A minibinder against a Bdellovibrionales sigma factor domain protein

The surface covered by the binder was mostly helical, assembled from the target's N-terminal region, its middle and a stretch near its C-terminus, with a few loop residues alongside. It mixed aromatic and aliphatic side chains with charged ones. The target was an RNA polymerase sigma factor 70 region 4 type 2 domain-containing protein from a Bdellovibrionales bacterium.

Target sequence: MNDEARVRSLALFFFFAALDERFAQAAAIKALRKCQQRIKRASLPDEKWPSVIVHVTNTFFNKLRQSKRRPAAISYEAGWLIPEGVDLGPWMEFQKEADLEEFLAVLWSRVLGISDEGISEGLGVTVGTVRHRLGRGLHILGAVRRGDRRR

Starting binder, 69 residues: MTEKEILKLFKKILKEFLEQLENAGGPYFGSGSDSEDEEDFKEFMIDVLEKSLERLDKKIEKIEEEEEQ

Computed backbone of the complex, before any changes:
């Protein structure tokens, strides 16, 4: 996979994190540069790209969680990528109900297609932990979408 | 990059992902996953992608109309 394809994958990832194309484009470029720097500095083979992506994006969002510069909640009236007639309430509730680790696990696995092993390596946690977070994240999204209330 | 160039980039990105989701043969969900949750996620993503592509087309068209004036 070349750098152009990698930046497009990162843009897709950041788009679903914030549903904002301008943020996603800027974040993808920054994340790609950090991934390239990490790979070059440690002379990592191409097969390490998935785990490096997980590491860099995880660091990005933990840093963002600590700041007040989090992406704004989706605004129906703002006219971003949110089409009329699409009910994004469940996605917004999913982001609120899932913790960051569960949310990101869904994106890494289902949007980027990164294996449980690649996520585990990038985070420094066990594969079992990754599978648990992913399973909980998908369950939360499904329950919220169907209107099941969580206490 | 101009606003139009960013919109065209995301149109390409979203279209490629939509095709990937529509062509995926098997689930990547964990063992014991509720199949209802898996289908809800996939259905939600496809719907968001299709609607987002329609909106991107309208935004691009509006910009091109303004450029012709």
């Amino acid at each position: 996979m070349n750098d152009e394809a990698r930046v497009r994958s990162l843009a897709l990832f950041f788009f679903f994190a914030a549903l904002d194309e301008r943020f996603a484009q800027a974040a993808a470029i920054k994340a790609l540069r950090k991934c390239q720097q990490r790979i070059k500095r440690a002379s990592l083979p191409d097969e390490k790209w998935p785990s490096v992506i997980v590491h860099v994006t995880n660091t990005f969002f933990n840093k963002l969680r600590q700041s007040k510069r989090r992406p704004a909640a989706i605004s129906y009236e703002a006219g971003w990528l949110i089409p009329e007639g699409v009910d994004l309430g469940p996605w917004m509730e999913f982001q609120k109900e899932a913790d960051l680790e569960e949310f990101l696990a869904v994106l890494w696995s289902r949007v980027l297609g990164i294996s449980d092993e690649g996520i585990s390596e990038g985070l420094g946690v066990t594969v079992g932990t990754v599978r648990h977070r992913l399973g909980r994240g998908l369950h939360i999204l499904g329950a919220v979408r169907r209107g099941d209330r969580r206490r | 990059m101009t606003e139009k160039e960013i919109l065209k980039l995301f149109k390409k990105i979203l279209k490629e992902f939509l095709e990937q989701l529509e062509n995926a043969g098997g689930p990547y969900f964990g063992s014991g996953s509720d199949s209802e949750d898996e289908e809800d996620f996939k259905e939600f993503m496809i719907d968001v992608l299709e609607k987002s592509l329609e909106r991107l087309d309208k935004k691009i068209e509006k910009i091109e109309e303004e450029e012709e004036q």

All structures were predicted, and the effect of each mutation was judged by calculation, with nothing measured. Each mutant was made from the best design at that point, the reference, and compared with it. The first reference was the starting binder, a two-helix design that could not be placed reliably on the target. Mutations always refer to the binder.

The first mutant combined M1→D, F17→V, E36→Q and R55→P, and the calculation disfavored it. Neither it nor the reference had a dependable position on the target, so contacts could not explain the result. A proline inside helix 2 may have disturbed the backbone, but that change was not tested alone.

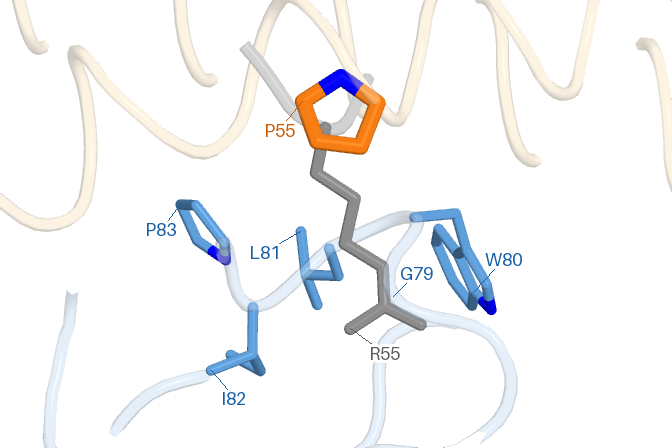
R55→P near target G79, W80, L81, I82 and P83, with the old side chain in gray, the new one in orange and target residues in blue. Throughout, dashed lines are the polar contacts of just the one model drawn; the text goes by what most predictions agree on, which may be fewer bonds.

F29→S in the connecting loop, together with M45→Y in helix 2, was also disfavored. One removed an aromatic ring and the other put a ring in place of a flexible chain. The binder still had no settled placement, leaving no contacts to interpret.

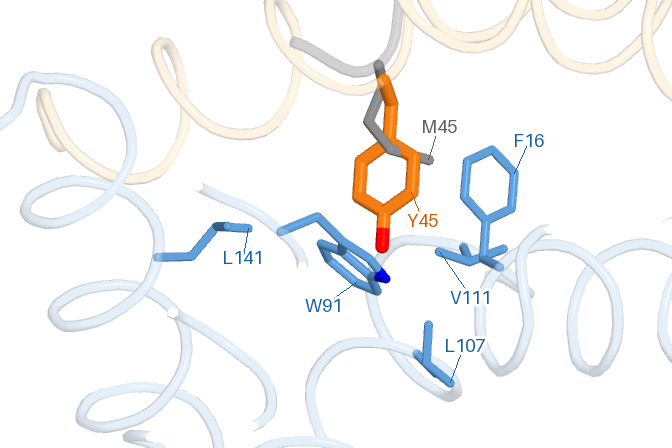
M45→Y with target F16, W91, L107, V111 and L141.

F44→M, alone in helix 2, was strongly favored by the calculation and became the reference. The binder now took up a well-defined position, with M44 lying against target P90, W91, L141 and R145. Methionine is hydrophobic like phenylalanine, but slimmer and able to bend, so it plausibly fitted among these residues where a rigid ring could not. As the only change, it could be credited with the whole gain.

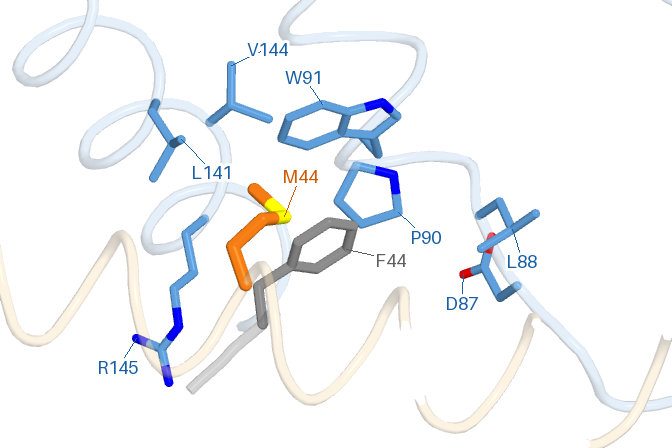
F44→M among target P90, W91, L141, V144 and R145.

Pairing L14→N with R55→L was strongly disfavored, and the defined placement was lost. In the reference, binder L14 rested on target F15, while binder R55 hydrogen-bonded to the backbone of target L19, formed a salt bridge with E21 and lay against P83. Asparagine brought a polar group to a hydrophobic contact, and leucine could make neither of arginine's polar interactions. Either could have been responsible.

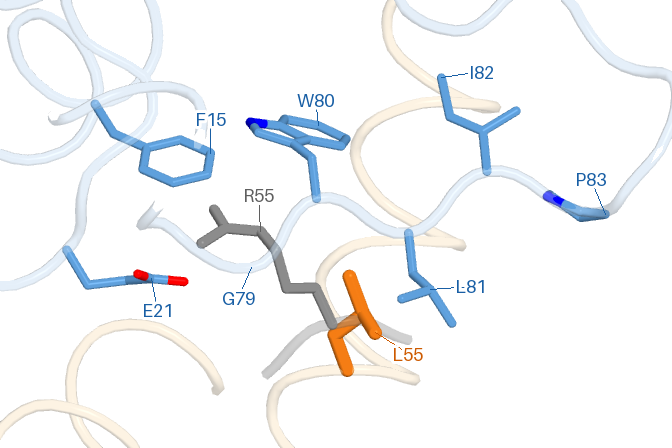
R55→L with target F15, E21 and the stretch from G79 to P83.

The calculation strongly disfavored L14→P with E36→P as well. Binder L14 had contacted target F15, and binder E36 had paired with target R146; the mutant could not be positioned with confidence. Besides replacing those side chains, it put a proline in each helix, which may have distorted the scaffold.

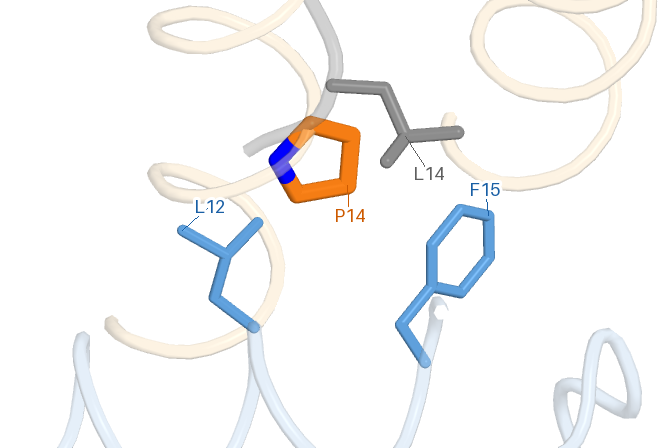
L14→P beside target L12 and F15.

K12→E with M44→G was heavily disfavored. Binder K12 had been close to target R8, so reversing its charge might have eased a repulsion. Glycine, however, removed the entire side chain that had rested on target P90, W91, L141 and R145, and no reliable complex emerged. Given the earlier effect of F44→M, position 44 was the likelier cause.

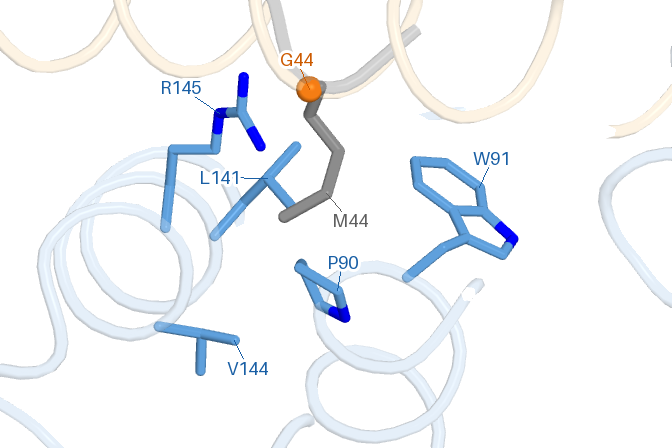
M44→G with target P90, W91, L141, V144 and R145.

Next came L9→K with R55→A, which the calculation disfavored. Binder position 9 only grazed target Q25, whether leucine or lysine. A55 kept contact with target P83 and reached V86, but gave up the hydrogen bond to L19 and the salt bridge to E21. Binder I6 also came away from target E21. The loss of arginine's polar interactions seemed the best explanation, although the complex survived without them.

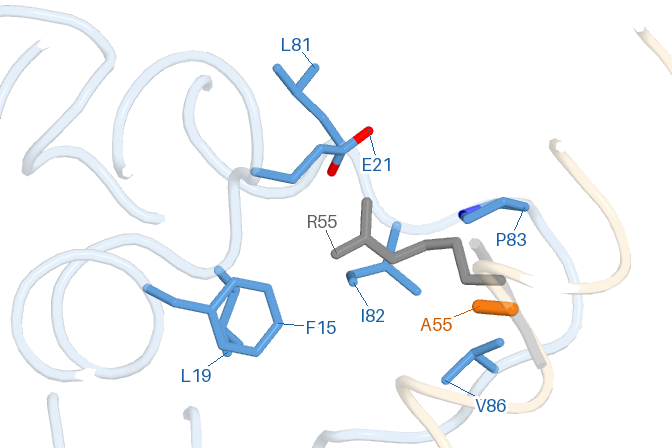
R55→A with target F15, L19, E21, P83 and V86.

The mutant carrying E16→M and E38→Y was strongly disfavored and had no dependable placement. Binder E16 had merely brushed target R8, whereas binder E38 had lain against target R110 and formed a salt bridge with it. Both mutations removed a negative charge near an arginine, and the closer pairing at position 38 was probably the greater loss.

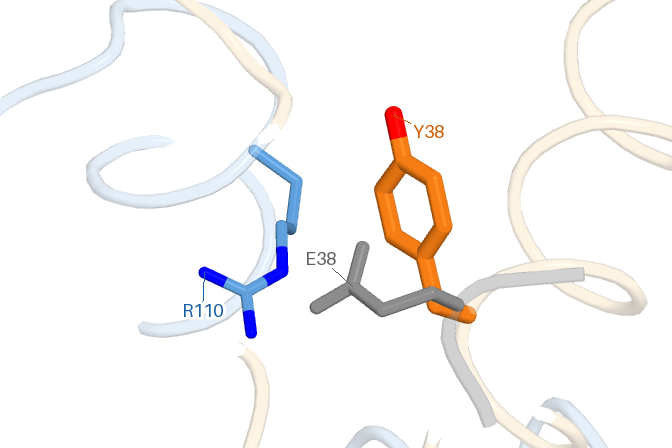
E38→Y beside target R110.

F41→Y on its own was strongly disfavored by the calculation. Binder F41 had nestled against target V106, R110, L138 and L141, and adding a hydroxyl left the binder's position uncertain. That largely hydrophobic site may have had trouble accommodating the polar group in this particular reference, but there was no reliable mutant structure to show why.

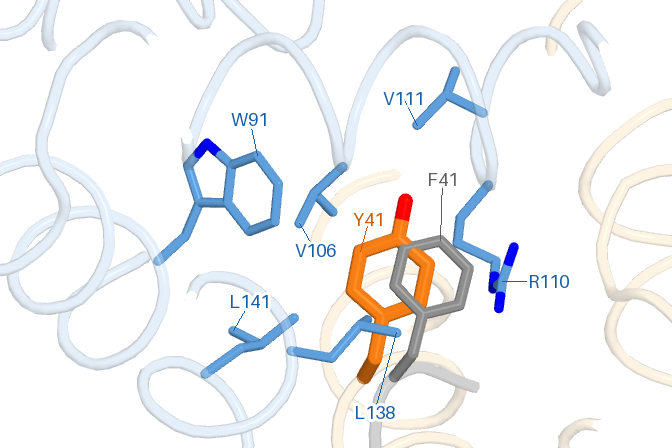
F41→Y among target W91, V106, R110, V111, L138 and L141.

Combining E54→Q and K59→I was also disfavored by a wide margin, again with no clear docking. Binder E54 had only skimmed target V86, while binder K59 had formed a salt bridge with target E21. Isoleucine could not replace that charge pair, which made K59→I the more likely cause.

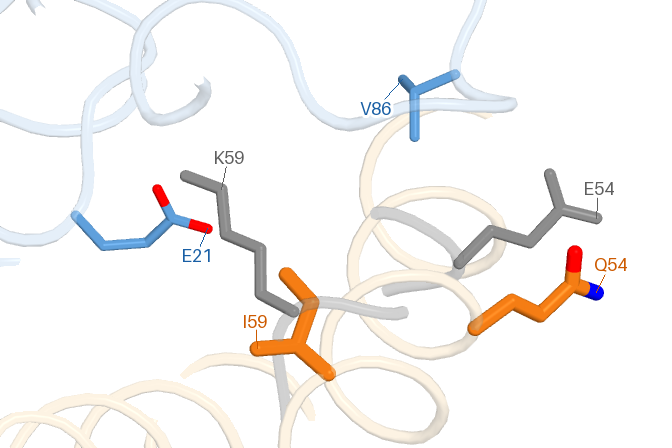
K59→I and E54→Q with target E21 and V86.

L14→M with K59→R was strongly disfavored. Methionine could in principle have kept the hydrophobic contact with target F15, and arginine the salt bridge with target E21, yet the binder lost its defined position. The old contacts did not explain so large an effect from such conservative changes; side-chain shape may have mattered at one or both sites.

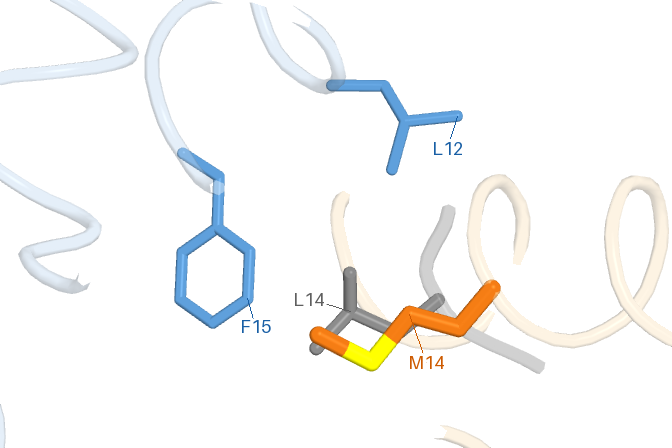
L14→M beside target L12 and F15.

The calculation was indifferent to F10→M, and the reference stayed as it was. Binder F10 had spread across target A11, F15, E21, A24 and Q25, whereas methionine reached only F15 and E21. The smaller footprint carried no evident cost, suggesting that a hydrophobic chain making those remaining contacts was enough.

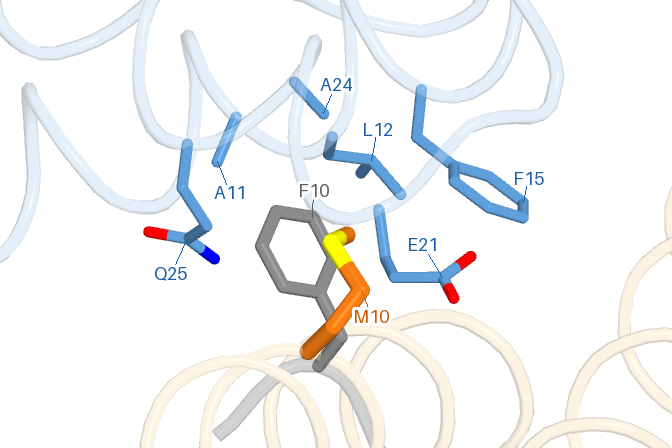
F10→M with target A11, F15, E21, A24 and Q25.

L9→F with K51→A was favored, and both mutations entered the reference. Where binder L9 had scarcely reached target Q25, F9 lay against R8 and A11, and binder I13 gained a contact with target A11. Binder K51 had touched target V86, D87 and L88 and hydrogen-bonded to the D87 backbone; alanine retained only L88. Binder R55 also lost its contact with target P83. Better packing along helix 1 may have outweighed these losses, though alanine's preference for helices could also have helped.

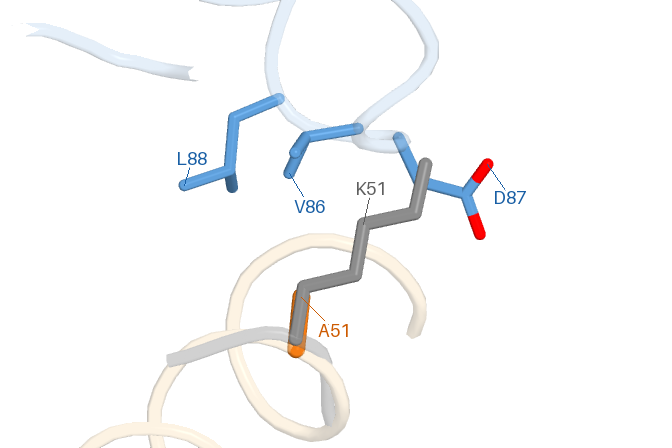
K51→A beside target V86, D87 and L88.

Against this new reference, V48→A with E54→K was strongly disfavored, and the binder could no longer be placed reliably. Binder V48 had sat against target F16, L88 and W91, while E54 had no consistent partner. Shortening the valine probably left a gap in the hydrophobic center of the interface.

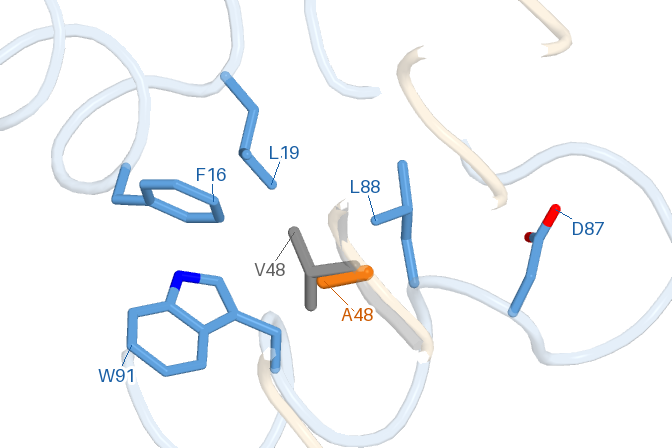
V48→A with target F16, L19, D87, L88 and W91.

The calculation favored the combination of I13→L, F41→Y, L49→T and E54→K, and all four were carried forward. Binder Y41 kept phenylalanine's contacts with target V106, R110 and L141 and added L138. Binder L13 touched target R8 but let go of A11 and L12, and T49 only brushed target F16, against which leucine had packed. Position 54 still had no steady partner. Elsewhere, binder L14 gained target F16 and binder V48 lost target L88.

F41→Y had been strongly disfavored alone in an earlier reference, so its effect evidently depended on the surrounding sequence. A small repacking may have made room for the hydroxyl, but no single mutation could be given the credit. The tolerance of E54→K here also pointed to V48→A as the problem in the preceding mutant.

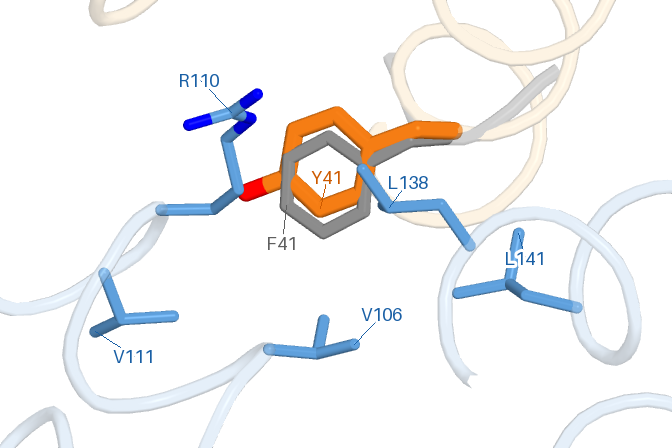
F41→Y among target V106, R110, V111, L138 and L141.

F9→Y, L13→R, M44→R and V48→A together were strongly disfavored, and the binder moved to a different position. Binder Y9 lay on target E4, V7 and R8 instead of R8 and A11. Binder R13 sat near the like charge of target R8, while contacting W80 and hydrogen-bonding to its backbone. Binder R44 left the site around target P90 and W91 for a salt bridge with E77, and A48 exchanged target F16 and W91 for E77. Losing the hydrophobic anchors on helix 2 plausibly drove the shift, and the new polar contacts did not compensate.

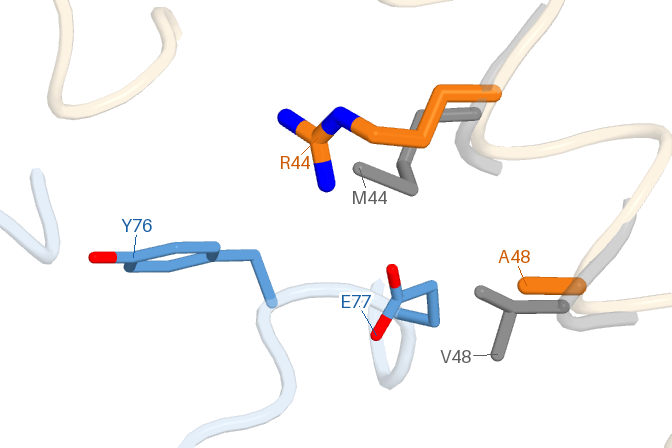
M44→R and V48→A near target Y76 and E77, with the old binder laid onto the new pose.

A24→S with K58→I was neither favored nor disfavored, and neither mutation was kept. Binder position 24 made no consistent target contact before or after. I58 reached target P83, where lysine had had no steady partner, but this apparently peripheral contact brought the pair no net gain.

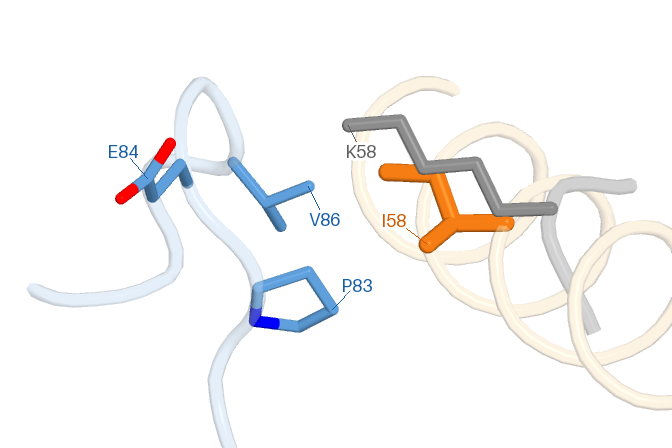
K58→I near target P83, E84 and V86.

The best design overall carried L9→F, I13→L, F41→Y, F44→M, L49→T, K51→A and E54→K. The calculation strongly favored it over the start and predicted its interface with confidence.

Final sequence: MTEKEILKFFKKLLKEFLEQLENAGGPYFGSGSDSEDEEDYKEMMIDVTEASLKRLDKKIEKIEEEEEQ

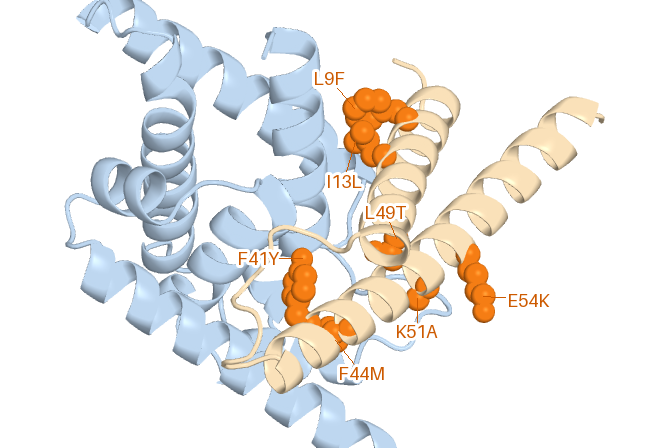
The whole final complex, with the target in pale blue, the binder in pale orange and side chains that differ from the start as orange spheres.

The predictions favored a closely fitted hydrophobic center. On binder helix 2, that meant a flexible methionine at 44 against target P90, W91 and L141, valine at 48 and methionine at 45 against F16 and W91, and an aromatic ring at 41 against V106, R110 and L141, with tyrosine accepted only alongside other changes. On helix 1, binder F9, F10, L14 and F17 covered the target from R8 to F16, and methionine served about equally well at 10.

Around that center, the favored designs kept complementary charges: binder E36, D40 and D47 facing target R145, R146 and R149, and binder R55 and K59 facing target E21. The calculation argued against phenylalanine at 44. With less certainty, since these mutations came in combinations, it also argued against glycine or arginine there, shrinking V48, replacing L14 or K59 even conservatively, removing the charge at 38 or 55, and putting proline in either helix.